Student: A tyrosine sits on a loop at one end of the site on this target, a Calx-beta domain-containing protein from Pedobacter. How does the 68-residue minibinder meet it?

Target sequence: MLVAVVMFTSCGKDKDGPDQSSSYPKEVSIEYRVTTTSGLAKINVSYTNETGGHTVLSDSTIPFTKKFKRTVNMGDGANIGVTSYTAGTVKVEILVDDKVVKSEVFSGNEIISGSVTFPFI

Starting binder: MSEEEELLEEMLRNTKDFFDDFYANFKRDFKRKGLSPSLLEKFEKRLQKNYEEFARELKRRRRRRLLQ

Here is the predicted structure of the unmutated complex.
Amino acid sequence: MLVAVVMFTSCGKDKDGPDQSSSYPKEVSIEYRVTTTSGLAKINVSYTNETGGHTVLSDSTIPFTKKFKRTVNMGDGANIGVTSYTAGTVKVEILVDDKVVKSEVFSGNEIISGSVTFPFI
Amino acid sequence: MSEEEELLEEMLRNTKDFFDDFYANFKRDFKRKGLSPSLLEKFEKRLQKNYEEFARELKRRRRRRLLQ
């Protein structure tokens, strides 16, 4: 199957975690990555940081990566949003405990914008 | 309200808070750069659509898997 997001939702294993209803609160390692296939040098990034608040970075260099540990409760989320005022294509990923849990590609002809979210449930 | 409904609402609220902050920061930067209001409107509509798709997916998964 070539649609990775669908594979996450349809393969059903998961998970892996199988039963995710136990073990909160728990400490996890969260990593955000932004890469490009269009040669874009900079991008604006917003993400949920290690305190559960939001960090906003203007004109961050691509490739972008940020990794930290956070104690999460059921219902918390990892979030990252990106914008750029030019045409191009970027890939944005969230990793939890060094595994990719969300990955999306965003393209645009006038601006690039998008966000990726992973809920802890 | 059940505990499961409270969890769903909190997850949606946390995600909405992130989207609202993300939009506000973009809008401020957008105005500083003097860009067209039509581009800002496109961005806002895209974010709203993404949030609605996330909310729909989360509600569907809760109904099928997490509640049973």
């Amino acid at each position: 199957m070539l649609v990775a997001v669908v594979m996450f939702t349809s393969c059903g294993k998961d998970k892996d975690g199988p039963d995710q209803s136990s073990s909160y609160p728990k400490e996890v390692s969260i990593e955000y990555r932004v890469t490009t296939t269009s040669g874009l040098a900079k991008i604006n990034v917003s993400y949920t940081n290690e305190t559960g608040g939001h960090t906003v970075l203007s004109d961050s260099t691509i490739p972008f990566t940020k990794k930290f540990k956070r104690t999460v409760n059921m219902g918390d989320g990892a979030n990252i949003g990106v914008t750029s005022y030019t045409a191009g294509t970027v890939k944005v990923e969230i990793l939890v405990d060094d595994k990719v849990v969300k990955s999306e590609v965003f393209s645009g002809n006038e601006i690039i914008s998008g966000s990726v979210t992973f809920p802890f449930i | 309200m059940s505990e499961e409904e409270e969890l769903l609402e909190e997850m949606l609220r946390n995600t909405k808070d992130f989207f609202d902050d993300f939009y506000a920061n973009f809008k401020r930067d957008f105005k500083r750069k003097g860009l067209s209001p039509s581009l800002l409107e496109k961005f806002e509509k895209r974010l709203q659509k993404n949030y609605e798709e996330f909310a729909r997916e989360l509600k569907r998964r809760r109904r099928r898997r997490l509640l049973q």

Tutor: That is target Y85, which lies against the end of the binder's first helix and the loop after it. From there, two helices run across the target's strands toward its M74 and P119. The structures and every effect on binding described here come from computation rather than measurement. Each mutant is built on the best design so far, called the parent.

Student: What happens with T15W, F18M, D29F and F43L in the binder?

Tutor: Predicted affinity falls, so the parent stays. Binder F18 originally rests on target S46, Y47, H54 and N79 to G81, D29 hydrogen-bonds to target Y85, and F43 covers target T83 and S113, while T15 makes little contact. The mutant cannot be placed reliably, and no single mutation can be blamed.

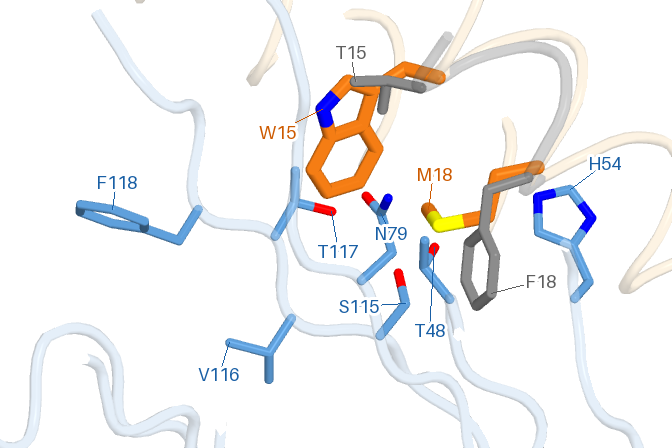
F18M and T15W laid onto the parent's pose, with old side chains gray, new ones orange and target residues, including H54, N79 and T117, blue. Each close-up shows one of several predicted models, with close polar atoms joined by dashes; the text goes by what most predictions agree on, which may be fewer bonds.

Student: And F19A, F22R, A55K and L66A?

Tutor: The predicted effect is neutral, and none is kept. A19 gives up target S115. R22 still lies on target S46 and G81 and hydrogen-bonds to T83, S113 and the V82 backbone, which may compensate. Binder positions 55 and 66 make no lasting contact.

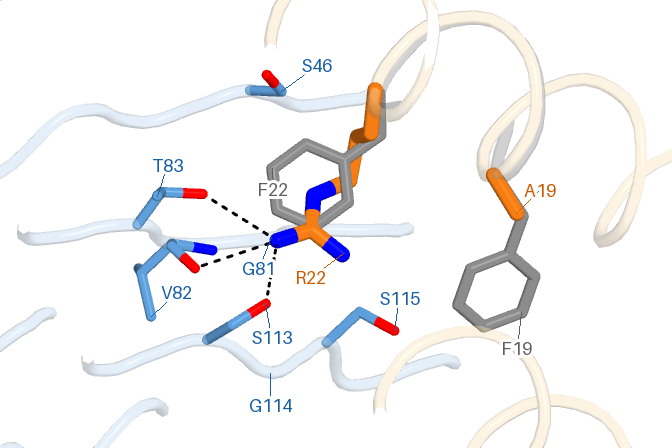
F22R and F19A, with target G81, T83, S113 and S115.

Student: What about E57D alone?

Tutor: It brings a predicted gain and becomes the parent. Neither side chain at this second-helix position holds a contact. Binder F26 newly touches target I111, but the contacts offer no clear explanation.

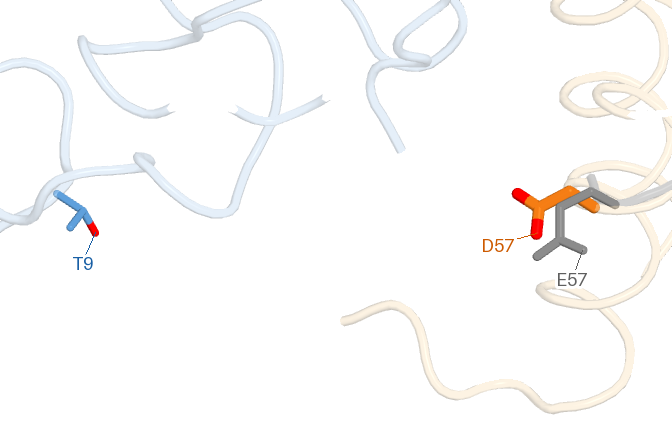
E57D, with target T9.

Student: How do D17L and F18I fare?

Tutor: The modelled interaction gets weaker, and both are dropped. Isoleucine keeps target H54 and N79 but loses S46, Y47 and I80, suggesting that the flat ring covers these strands better. D17L may contribute, as it removes a glancing contact with target H54.

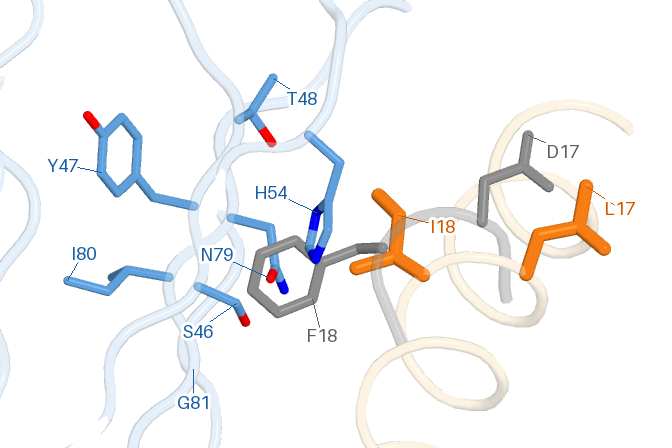
F18I and D17L, with target S46, Y47, H54 and N79.

Student: What do M11L and N50D do?

Tutor: Predicted affinity rises sharply, and both are carried forward. L11 keeps target G75 and P119 while letting go of I121. Where N50 only grazes the strands, D50 hydrogen-bonds to the backbone of target S115. A carboxylate is a good acceptor and may anchor the second helix, though either mutation could be responsible.

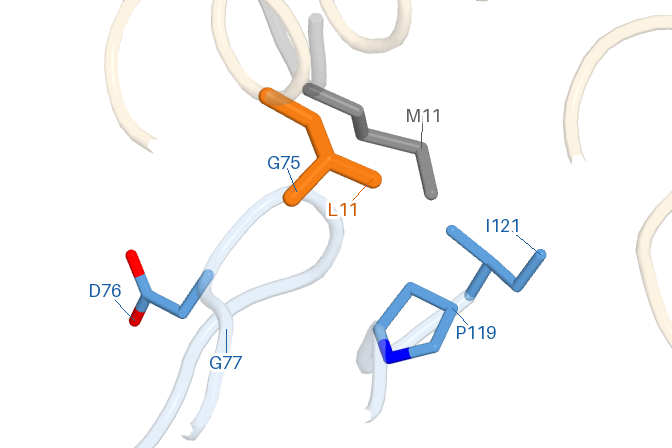
M11L, with target G75, P119 and I121.

Student: And F26Y with L35E?

Tutor: A large predicted loss leaves the parent in place. Y26 retains target T83 but loses N44 and V56. E35, in the binder's loop, still meets target Y85, though a charged group probably suits that ring less than leucine does.

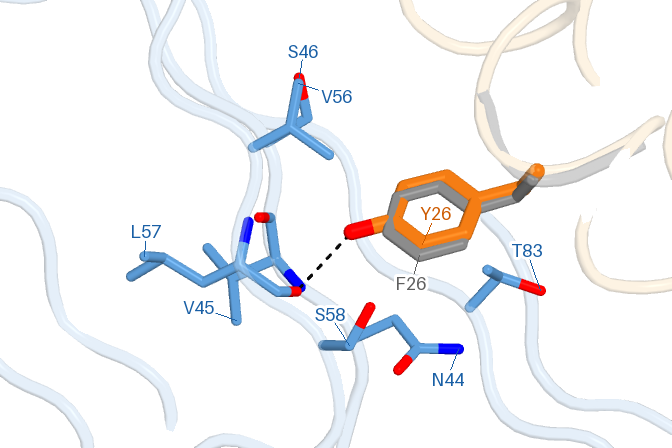
F26Y, with target N44, V56 and T83.

Student: What comes of L39V and R46Q?

Tutor: The predicted effect is strongly positive, making this the parent. V39 keeps target E110 and I111, while Q46 keeps target F106 and releases S113. The binder shifts, bringing its F22 onto target G114 and S115 and letting its N14 hydrogen-bond to the target G75 backbone. The shorter side chains perhaps allow a closer fit.

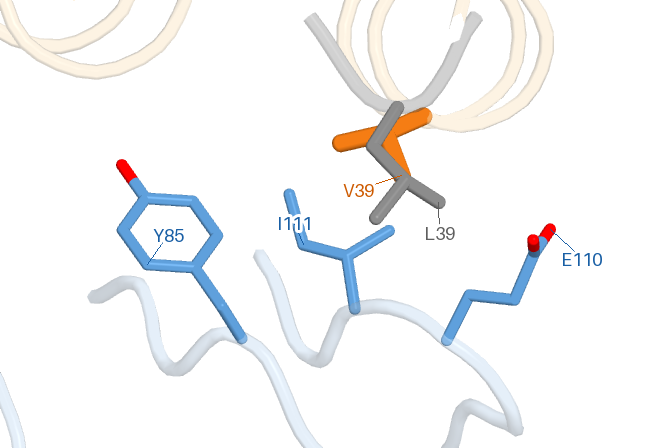
L39V, with target Y85, E110 and I111.

Student: What about L40K?

Tutor: Predicted affinity is essentially unchanged, so L40 stays. Neither residue engages the target from this spot on the second helix.

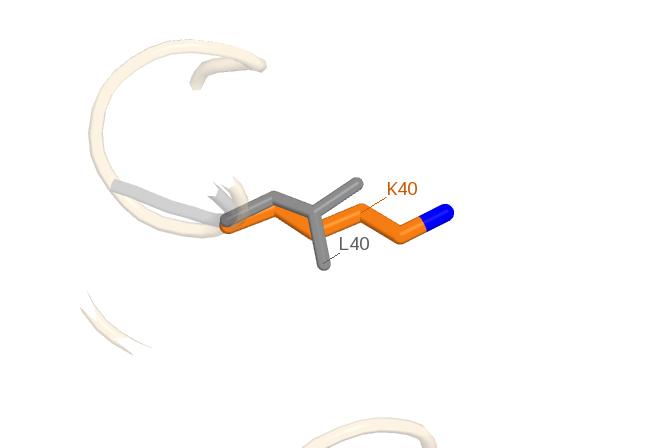
L40K, with no target residue near enough to draw.

Student: And F26L with L58M?

Tutor: The modelled interaction gets much weaker, and the pair is discarded. L26 keeps target Y85 but trades I111 for T83, while M58 reaches target P119. The binder moves, losing its N14 hydrogen bond and the F22 contacts with target G114 and S115. That rearrangement may outweigh the new packing.

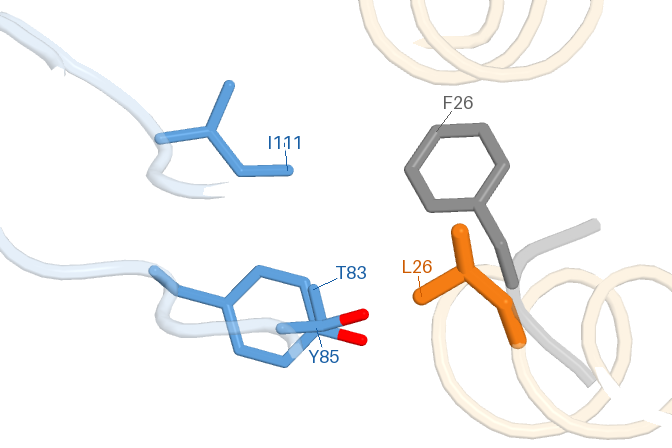
F26L, with target T83, Y85 and I111.

Student: What does F22Y do?

Tutor: There is no clear predicted gain or loss, and F22 remains. Tyrosine preserves most of the packing and hydrogen-bonds to the backbones of target V82 and G114. Those bonds may merely repay the cost of taking a hydroxyl out of water.

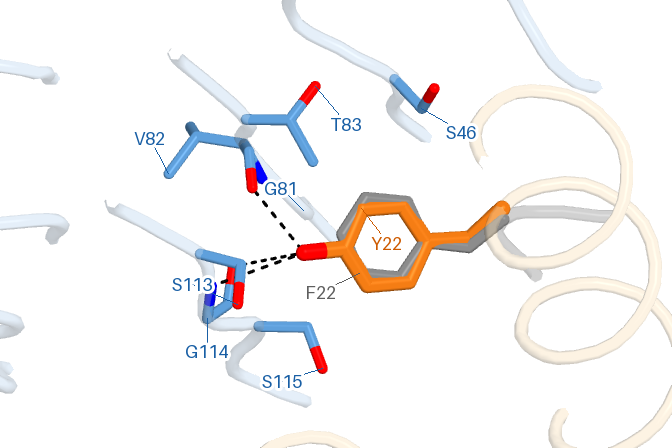
F22Y, with target G81, V82, T83 and G114.

Student: And F22A?

Tutor: Predicted affinity falls steeply, so the parent stands. No dependable pose emerges. Binder F22 spans target G81 to T83, G114 and S115. Glycines leave room on a sheet's surface, and alanine is probably too small to fill it.

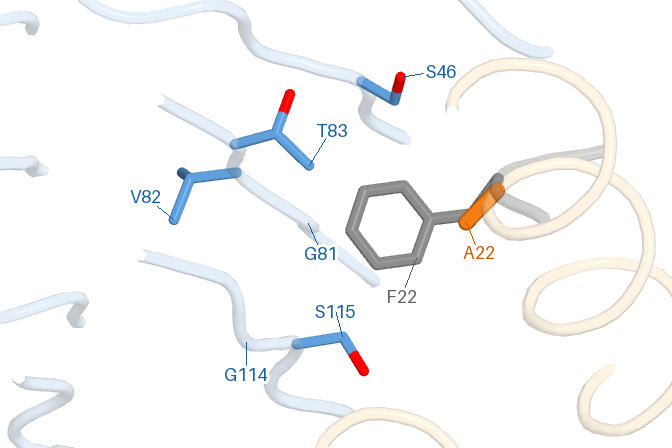
F22A laid onto the parent's pose, with target G81, T83, G114 and S115.

Student: How about K42I and F43L?

Tutor: The predicted effect is strongly negative, and neither is kept. I42 still touches target I111 but cannot form lysine's salt bridge with E110. L43 loses target T83 and I111 and only brushes S113, and the binder shifts. Both the lost charge and the lost ring could matter.

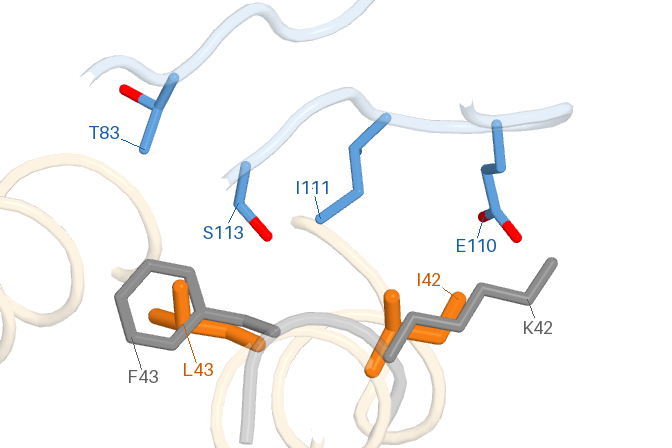
K42I and F43L, with target T83, E110, I111 and S113.

Student: What happens with L11R?

Tutor: It gives a large predicted loss, so L11 stays. Arginine forms a salt bridge with target D76 but leaves P119. The pose changes, and binder L7 comes off target M74. Nonpolar packing seems worth more here than a charge pair.

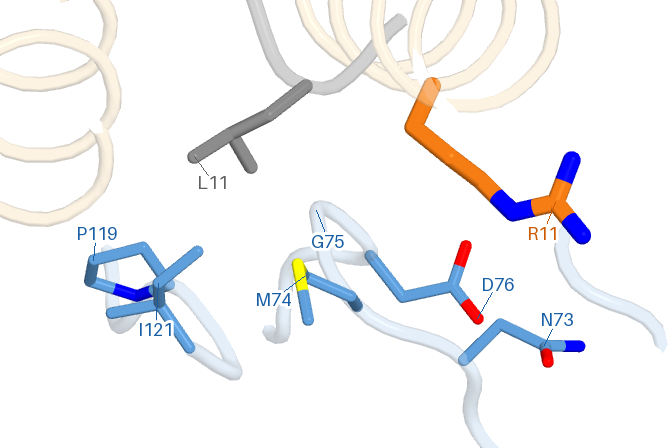
L11R, with target M74, G75, D76 and P119.

Student: And D50S with F54Y?

Tutor: The modelled interaction gets far weaker, and both are set aside. D50 hydrogen-bonds to both the backbone and side chain of target S115, which serine scarcely reaches. Y54 adds packing against target T117 and P119. The missing bonds are a plausible cause, although the two mutations are not separated.

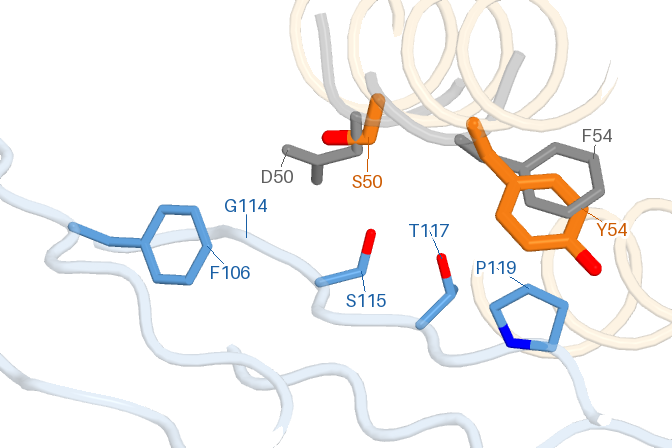
D50S and F54Y, with target G114, S115, T117 and P119.

Student: What about S36D, S38D, D57N and R62Y?

Tutor: Predicted affinity falls a long way, leaving the parent unchanged. Binder S38 loses its hydrogen bond to target E110, and D57 loses the salt bridge it now makes with target K102. None of the new residues holds a contact. The added acids may repel target E110, which also parts from binder V39 and K42.

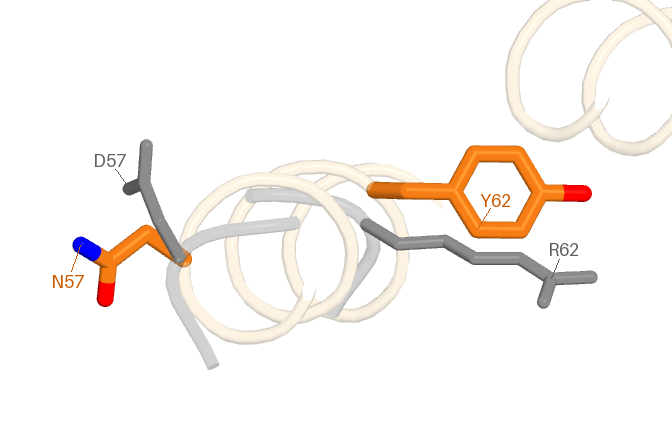
D57N and R62Y, with the old binder laid onto the new pose and no target residue near enough to draw.

Student: And E10I, N14K, R62L and L66A?

Tutor: The predicted effect is positive, and all four enter the parent. K14 swaps a hydrogen bond to the target G75 backbone for a salt bridge with D76. I10 and L62 settle against target G75 and I121 respectively, which their charged predecessors only skim, while A66 makes no lasting contact. Charge matching and nonpolar packing may both help.

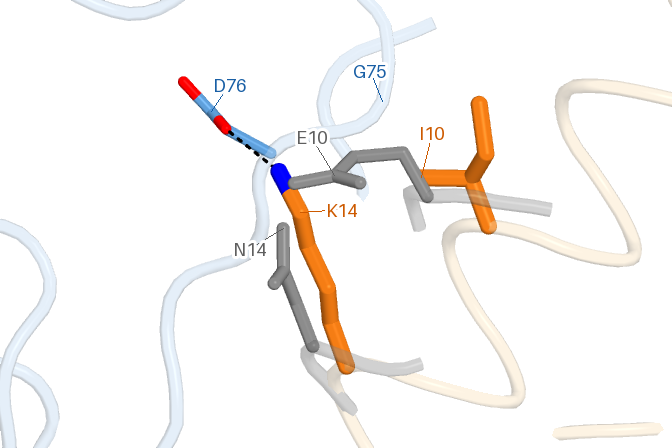
N14K and E10I, with target G75 and D76.

Student: How do D17S, F22Y, F43W and L62H fare?

Tutor: They produce a large predicted loss and are dropped. With no trustworthy pose, the new contacts are unknown. F22Y alone is neutral in an earlier parent, so suspicion falls more on tryptophan crowding target T83, I111 and S113, or on histidine suiting target I121 poorly.

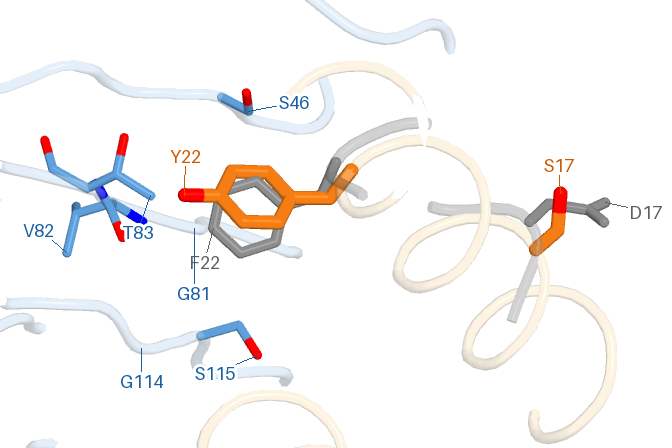
F22Y and D17S laid onto the parent's pose, with target G81, V82 and T83.

Student: What about F22L and E53L?

Tutor: The modelled interaction holds about level, and the parent stays. L22 keeps target G81 but loses V82 and T83, while L53 removes an acid near target E104. Reduced repulsion may offset reduced packing.

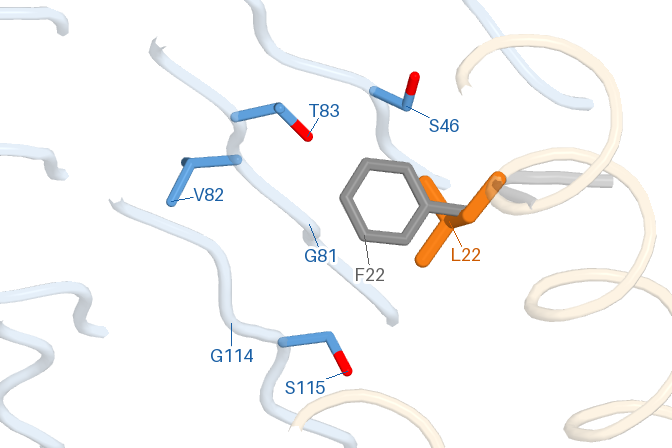
F22L, with target G81, V82 and T83.

Student: Which design comes out best overall?

Tutor: The one carrying E10I, M11L, N14K, L39V, R46Q, N50D, E57D, R62L and L66A. Its predicted affinity is far above that of the start, and its interface is modelled with confidence.

Final binder: MSEEEELLEILLRKTKDFFDDFYANFKRDFKRKGLSPSVLEKFEKQLQKDYEEFARDLKRRLRRRALQ

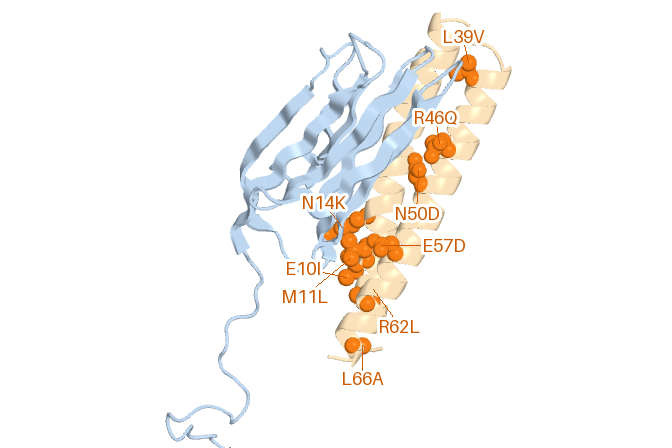
The whole final complex, with the target pale blue, the binder pale orange and side chains that differ from the start as orange spheres.

Student: So what does this target want from a binder?

Tutor: The predictions favor substantial side chains over the central strands: binder F18 across target S46, H54 and N79, and F22 over target G81 to T83. Position 22 tolerates tyrosine, and arginine or leucine alongside other mutations. Near target Y85 and I111, the favored binder has phenylalanines at 26 and 43, with nonpolar L35 and V39. At the opposite end, its I10, L11 and L62 cover target G75, P119 and I121.

The favored polar pairs are binder D50 with target S115, binder K14 with target D76, binder S38 and K42 with target E110, and binder D57 with target K102, though most of that evidence comes from combined mutations. The predictions argue against alanine at 22 and arginine at 11. Less directly, they discourage replacing the phenylalanines at 18, 26 and 43, shortening D50, or adding acids beside target E110.